Researcher: What surface does this nanobody cover on its target, the DUF5615 domain-containing protein from Deinococcus?

Target: MNPHGYLLDENLSPRLRLGFAEEWRVVHARELGDQPTDLALWEYARAERLVLVTKDADFTDMALLQGHPPPWVVRLHCGNLRARDMRLFLEAHWQTVEARLPECGVINVYPDRVEGLILAAGP

Starting binder: QVQLVETGGGLVQAGGSLRLSCATSGFTISFRGMGWYRQAPGKERELVASILSNGNTNYADSVKGRFTISRDNAKNTISLEMNSLKPDDTAVYYCNIRNAFGNPSGNWGQGTQVTVSS

This is the structural model for those sequences.
Amino acid sequence: MNPHGYLLDENLSPRLRLGFAEEWRVVHARELGDQPTDLALWEYARAERLVLVTKDADFTDMALLQGHPPPWVVRLHCGNLRARDMRLFLEAHWQTVEARLPECGVINVYPDRVEGLILAAGP
Amino acid sequence: QVQLVETGGGLVQAGGSLRLSCATSGFTISFRGMGWYRQAPGKERELVASILSNGNTNYADSVKGRFTISRDNAKNTISLEMNSLKPDDTAVYYCNIRNAFGNPSGNWGQGTQVTVSS
Repeated sequence: MNPHGYLLDENLSPRLRLGFAEEWRVVHARELGDQPTDLALWEYARAERLVLVTKDADFTDMALLQGHPPPWVVRLHCGNLRARDMRLFLEAHWQTVEARLPECGVINVYPDRVEGLILAAGP
Repeated sequence: QVQLVETGGGLVQAGGSLRLSCATSGFTISFRGMGWYRQAPGKERELVASILSNGNTNYADSVKGRFTISRDNAKNTISLEMNSLKPDDTAVYYCNIRNAFGNPSGNWGQGTQVTVSS
């Protein structure tokens, strides 16, 4: 049960897709419309089996409530980085992020560590 | 810990075929992208072919239609079938991880020499 690609949240630069290897499907939120709702992004990522890359805690909350992927959520705890520094931040951690997939439904990426969470089926 | 062992290289005439194999240990390839790379004398190592964990593949333009990458997750191996070989394909061939940002790990095997005579 492997992810098929990535969905970048609207708060992330569309230019980040240029850092991803070309064989990966990478979709930016703006491709789904002007100001899509969090639910619309969630349902698209779920249906398309995507990893939702975001800075927003709301998608983490949605993952905990659903209790299983898809989608997977990668939450970035990096603040506002310039484009070069954002790419470097992602590149520095992505081997570890991938080591947590597909098992972890939520992966938190900090400047100094990566923490994965295996989602339990709901209560 | 991580080990990558390439085999199957050799000397072949132009137009011939070879099949390379990469045995991996210290990690499971089932959830990782993998790639074949090559390095000719005096050149930088370059990606030749890649295969994602979902089975999607990509090839360098110079080898499209001639080379086929495959994976066997149960045996923890990847392979490269090389057909219609040309002298320009002469290089040491390596396998490695290829993450979503196109980066290999820093841990390389010894590689396997492929030499194509004209």

Modeller: It covers the target's N-terminus, the loop carrying E23 and W24, and a helical face around W94. Numbering is sequential along each chain, not an antibody scheme. These binders were never made or assayed; structures and outcomes alike are computed.

Researcher: Binder L52, in CDR2, rests against target E23 and W24. Is L52->T a gain, a loss or neutral for predicted binding?

Modeller: A large gain, making this the reference, our best design so far. T52 keeps both partners, while binder N54 reaches target H4, and binder N56 and N103 hydrogen-bond to target E23 and Q95, respectively. The smaller side chain may let the binder settle differently.

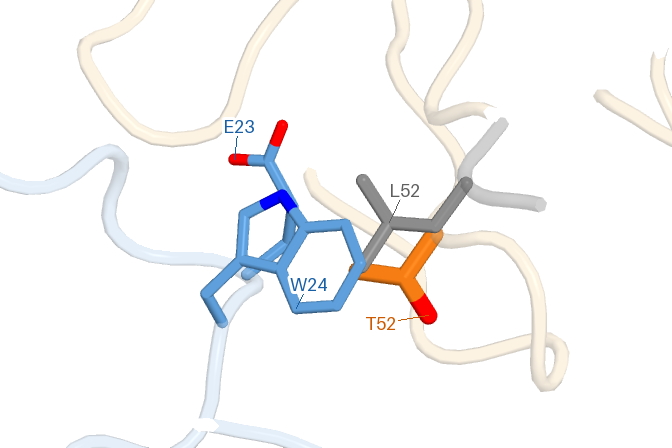
L52->T beside target E23 and W24, with the old side chain gray, the new orange and target residues blue. Throughout, dashed lines are the polar contacts of just the one model drawn; some don't hold up in repeat predictions, and the text doesn't count them.

Researcher: Binder G33 grazes target W24, N103's backbone bonds to target Q95, and G106 has no steady partner. What happens with G33->A/N103->R/G106->D?

Modeller: Predicted binding gets much weaker. A33 presses on target W24, but R103 only skims target E91. The lost hydrogen bond may matter, though no swap is isolated.

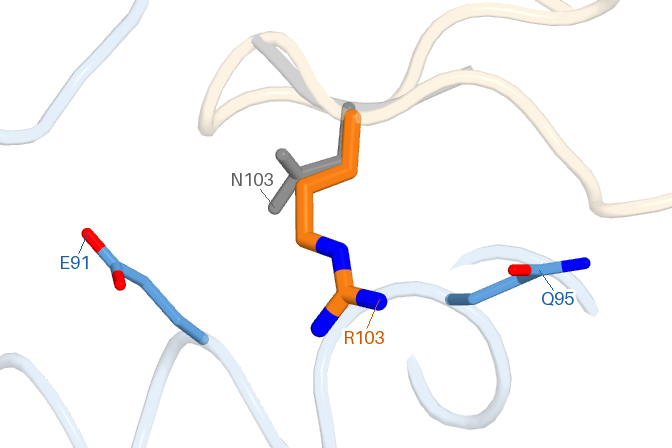
N103->R near target E91 and Q95.

Researcher: Binder N54 touches target H4, while N99 and N103 meet target Q95. Does N54->G/N99->G/N103->R tighten or loosen the modelled complex?

Modeller: It loosens it greatly, leaving no reliable placement. Two new glycines may make the loops too flexible.

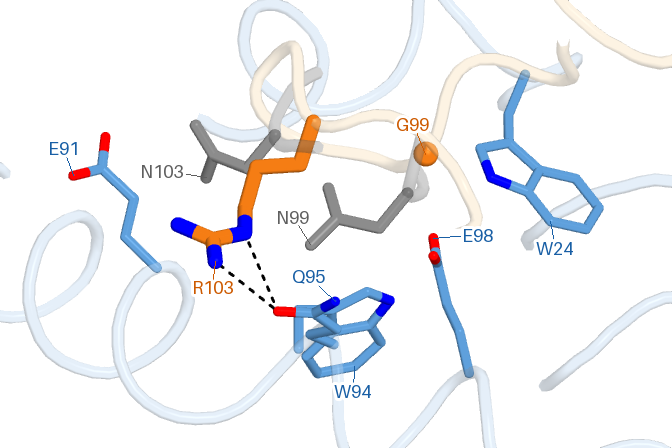
N99->G/N103->R near target W94, Q95 and E98.

Researcher: Binder S50 hydrogen-bonds to target E23, which T57 brushes, and F101 nestles among target F20, L90 and W94. How does binding shift with S50->K/T57->Y/F101->Y?

Modeller: Sharply downward in the prediction, with the docking uncertain. Three larger side chains could crowd the interface.

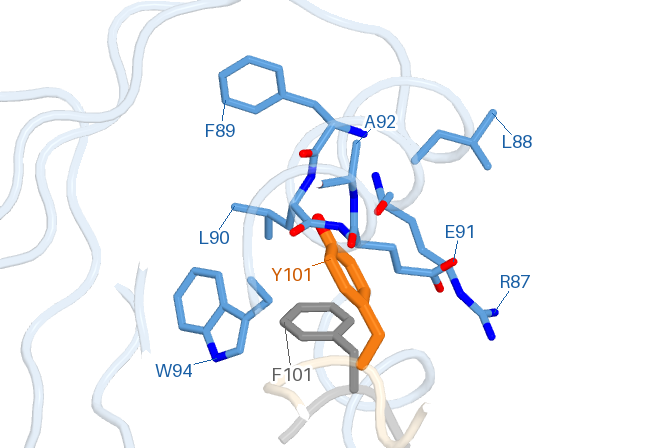
F101->Y overlaid on the reference pose, near target L90, E91 and W94.

Researcher: Consider F31->E/R32->L/S105->N. In CDR1, F31 lies against target N2 and P102; binder R32 and S105 skim target Q95. Does this raise, lower or preserve predicted binding?

Modeller: Lowers it substantially. E31 keeps only target P102, L32 has no stable contact, and hydrogen bonds to target E23 and Q95 disappear elsewhere. Trading an aromatic ring for a charge beside proline may contribute.

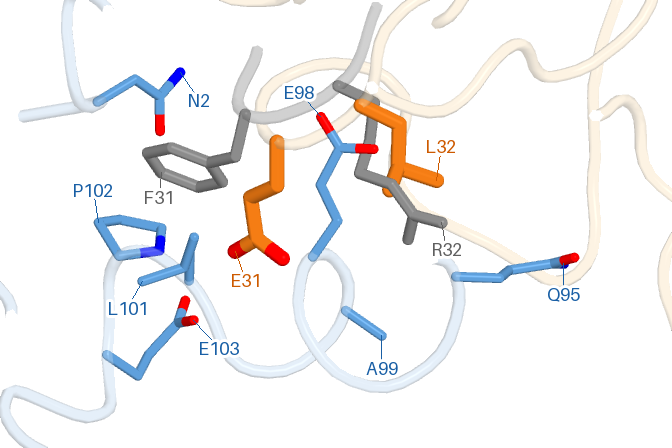
F31->E/R32->L near target N2, E98 and P102.

Researcher: Binder A100 sits against target Y6, F20 and W24, its backbone bonded to target A21 and E98. Binder S53 and G102 make only glancing contacts. Does S53->L/A100->G/G102->R make a weaker binder?

Modeller: Yes, far weaker by prediction, with no trustworthy pose. Losing alanine's methyl or adding bulk at the other sites could be responsible.

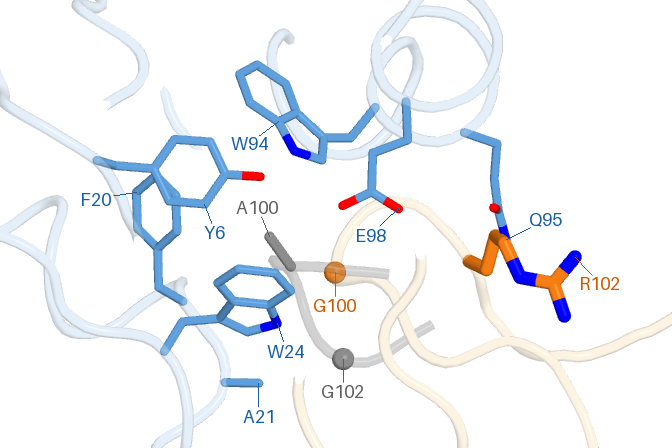
A100->G/G102->R overlaid on the reference pose, near target Y6, A21 and W24.

Researcher: In CDR3, F101 contacts the patch around target W94, N103 bonds to target Q95, and S105 brushes it. How would you label F101->Y/N103->D/S105->G: gain, loss or neutral?

Modeller: A large predicted loss. The placement is too uncertain for contacts to explain it.

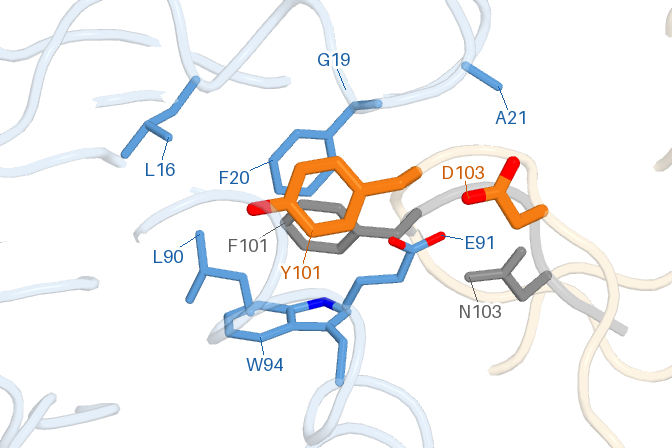
F101->Y/N103->D near target F20, E91 and W94.

Researcher: Binder I29 has no steady partner, N54 touches target H4, and N99 touches target Q95. What happens if we go with I29->V/N54->H/N99->S?

Modeller: Predicted binding improves, and this becomes the reference. H54 hydrogen-bonds to the target backbone at P3 and H4. S99 bonds to target E98, which also gains a salt bridge from binder R32. Better polar pairing probably helps, though the swaps can't be credited separately.

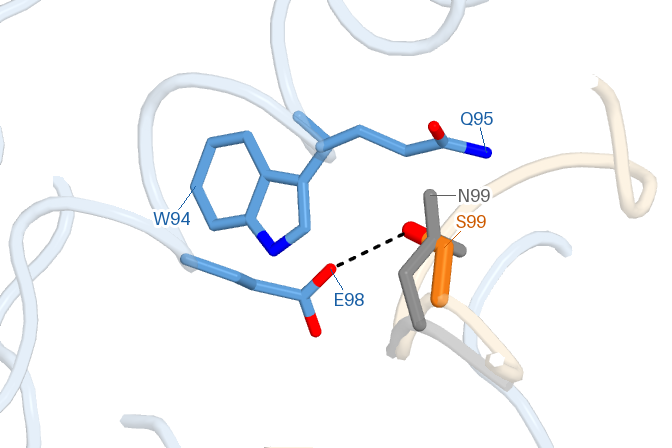
N99->S near target W94, Q95 and E98.

Researcher: Binder T28 and G33 now lack steady contacts, and T52 meets target E23 and W24. In the model, does T28->N/G33->A/T52->L tighten or loosen the complex?

Modeller: It tightens it, and all three swaps enter the reference. A33 adds contact with target W24, L52 keeps threonine's partners, and N28 stays unengaged. A methyl against the indole plausibly helps, although G33->A also appeared in a losing combination. Leucine's return suggests that position 52 depends on context, or that the other swaps outweigh its cost.

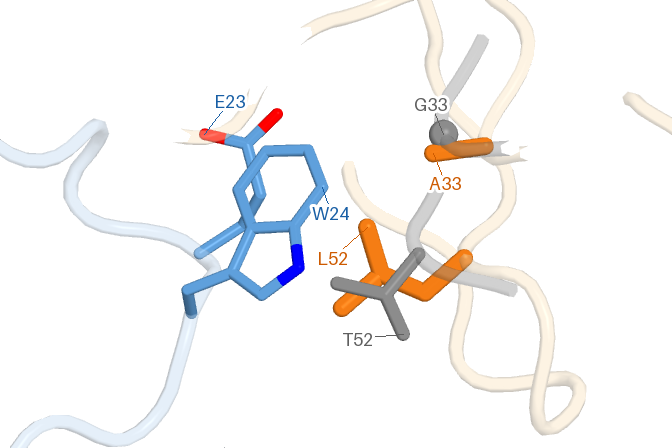
T52->L/G33->A beside target E23 and W24.

Researcher: Binder L52 leans on target E23 and W24, S99 bonds to target E98, and S105 has no lasting contact. How does binding shift, if at all, with L52->T/S99->N/S105->G?

Modeller: It is predicted to fall steeply. T52 keeps the same neighbours, but N99 merely grazes target E98. Asparagine may fit that spot less well than serine's short hydroxyl arm.

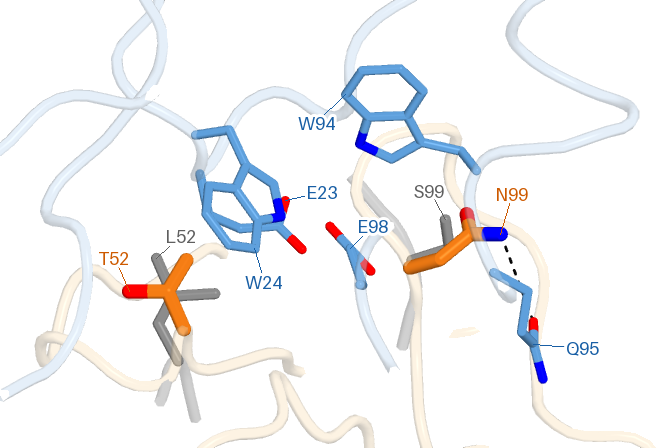
S99->N/L52->T near target E23, W24 and E98.

Researcher: Consider A100->T, where the binder's alanine fits against target Y6 and W24. Does it raise, lower or preserve binding?

Modeller: Lowers it greatly in the model. T100 adds hydrogen bonds to target W24 and E98, yet binder A33 and R98 lose their packing against that tryptophan. The branched side chain may wedge its neighbours away.

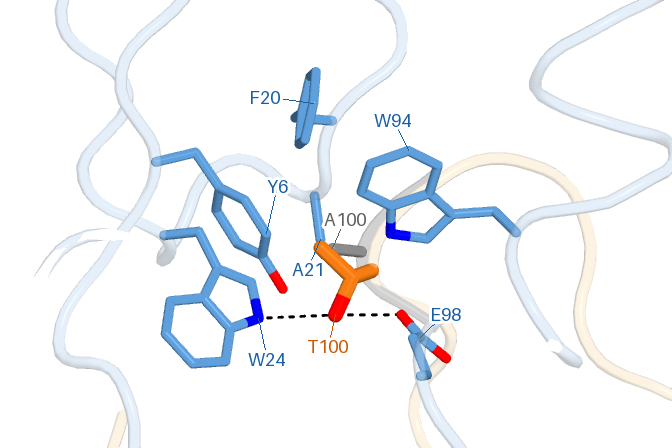
A100->T among target Y6, F20, W24 and E98.

Researcher: Binder R98 forms a salt bridge with target E23 and lies against target W24. Does R98->K weaken binding?

Modeller: Yes, the predicted loss is large, and no dependable pose remains. Lysine keeps the charge, so arginine's reach and flat, hydrogen-bonding guanidinium probably matter.

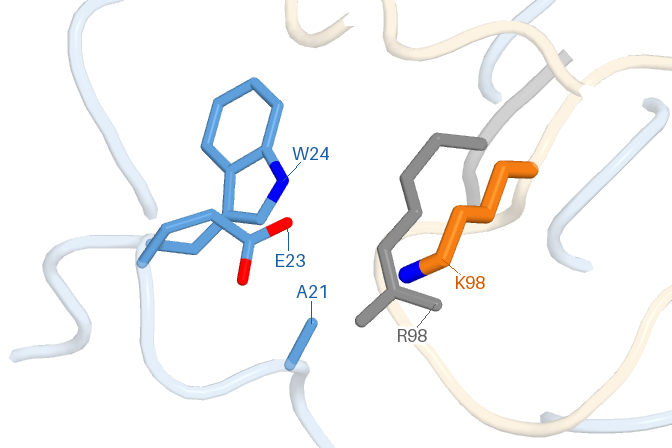
R98->K near target A21, E23 and W24.

Researcher: Binder L52 contacts target E23 and W24, H54 contacts target H4, and S99 bonds to target E98. Is L52->T/H54->D/S99->N a gain, a loss or neutral?

Modeller: A large computed loss. T52 and D54 retain those partners, but N99 rests on target Q95 instead. Losing the bond to target E98 is again a possible cause, though this step doesn't isolate it.

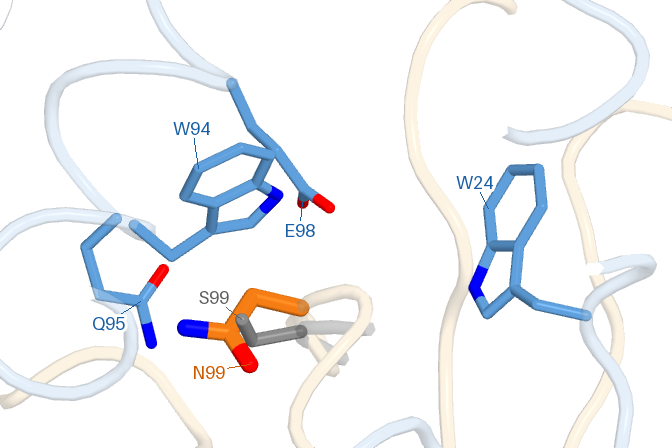
S99->N near target W24, Q95 and E98.

Researcher: Binder F101 is surrounded by target L16, G19, F20, R87, L90, E91 and W94. What happens with F101->Y alone?

Modeller: Predicted binding is roughly unchanged, so the reference stays. Y101 keeps all those partners except target L16. Either ring seems to fit, suggesting the earlier losses involving tyrosine owed more to the accompanying swaps.

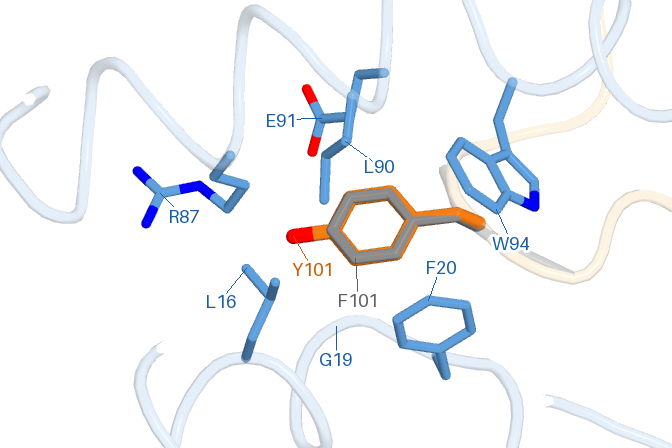
F101->Y among target L16, F20, L90 and W94.

Researcher: Binder A100 touches target Y6 and W24, with backbone bonds to target A21 and E98. Does A100->P tighten or loosen the modelled complex?

Modeller: It loosens it. P100 packs more widely and keeps the bond to target A21, but both it and binder S99 lose their bonds to target E98. Proline lacks a backbone NH, which likely accounts for part of this.

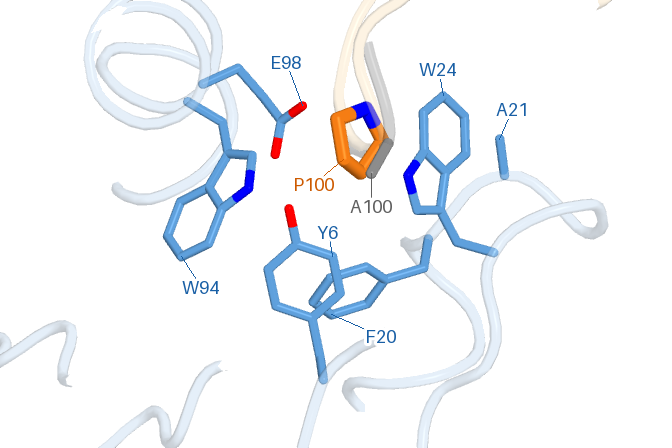
A100->P among target Y6, A21, W24 and E98.

Researcher: Binder S53's backbone bonds to target N2, H54 touches target H4, and S99 bonds to target E98. Which way does binding move with S53->N/H54->I/S99->P?

Modeller: Far downward, as modelled. N53 and I54 keep those partners, but P99 lies against target Q95 without the E98 bond, and binder A33 and R98 slip off target W24. Proline removes the hydroxyl and may reshape CDR3, though the other swaps could contribute.

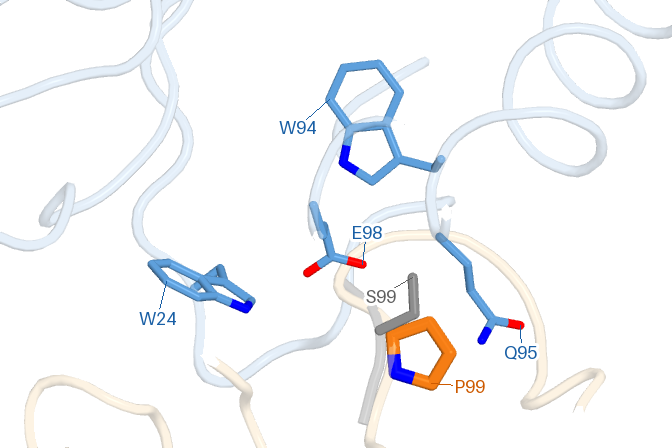
S99->P near target W24, Q95 and E98.

Researcher: Which design comes out best overall?

Modeller: The reference from step nine, predicted to bind far better than the start. It carries T28->N/I29->V/G33->A/N54->H/N99->S, with leucine restored at 52.

Final binder: QVQLVETGGGLVQAGGSLRLSCATSGFNVSFRAMGWYRQAPGKERELVASILSHGNTNYADSVKGRFTISRDNAKNTISLEMNSLKPDDTAVYYCNIRSAFGNPSGNWGQGTQVTVSS

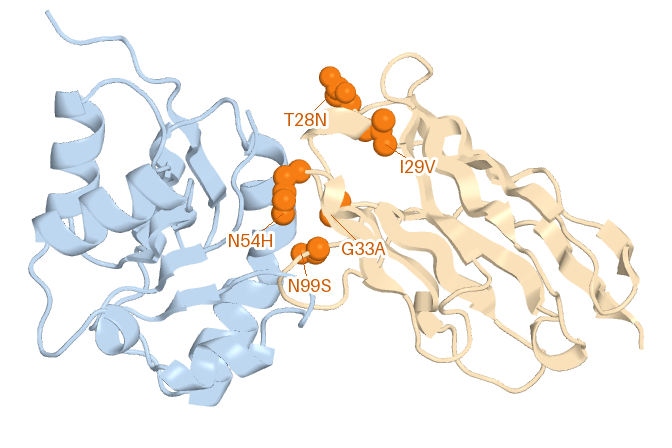
The final complex, with the target pale blue, the binder pale orange and side chains differing from the start as orange spheres.

Researcher: What does this target want from a binder?

Modeller: The predictions favor a CDR3 with arginine at 98 for target E23, serine at 99 for target E98, a compact alanine at 100 with its backbone free to bond, and an aromatic ring at 101 for the patch around target F20, L90 and W94. Binder A33 and L52 cover target W24, S50 bonds to target E23, and H54 meets target H4. Support for A33, H54 and S99 comes only from combined swaps.

They disfavor lysine at binder position 98 and threonine or proline at 100, as well as the combinations that replace S99. Extra contacts at one position don't appear to pay when its neighbours lose their hold on target W24 or E98.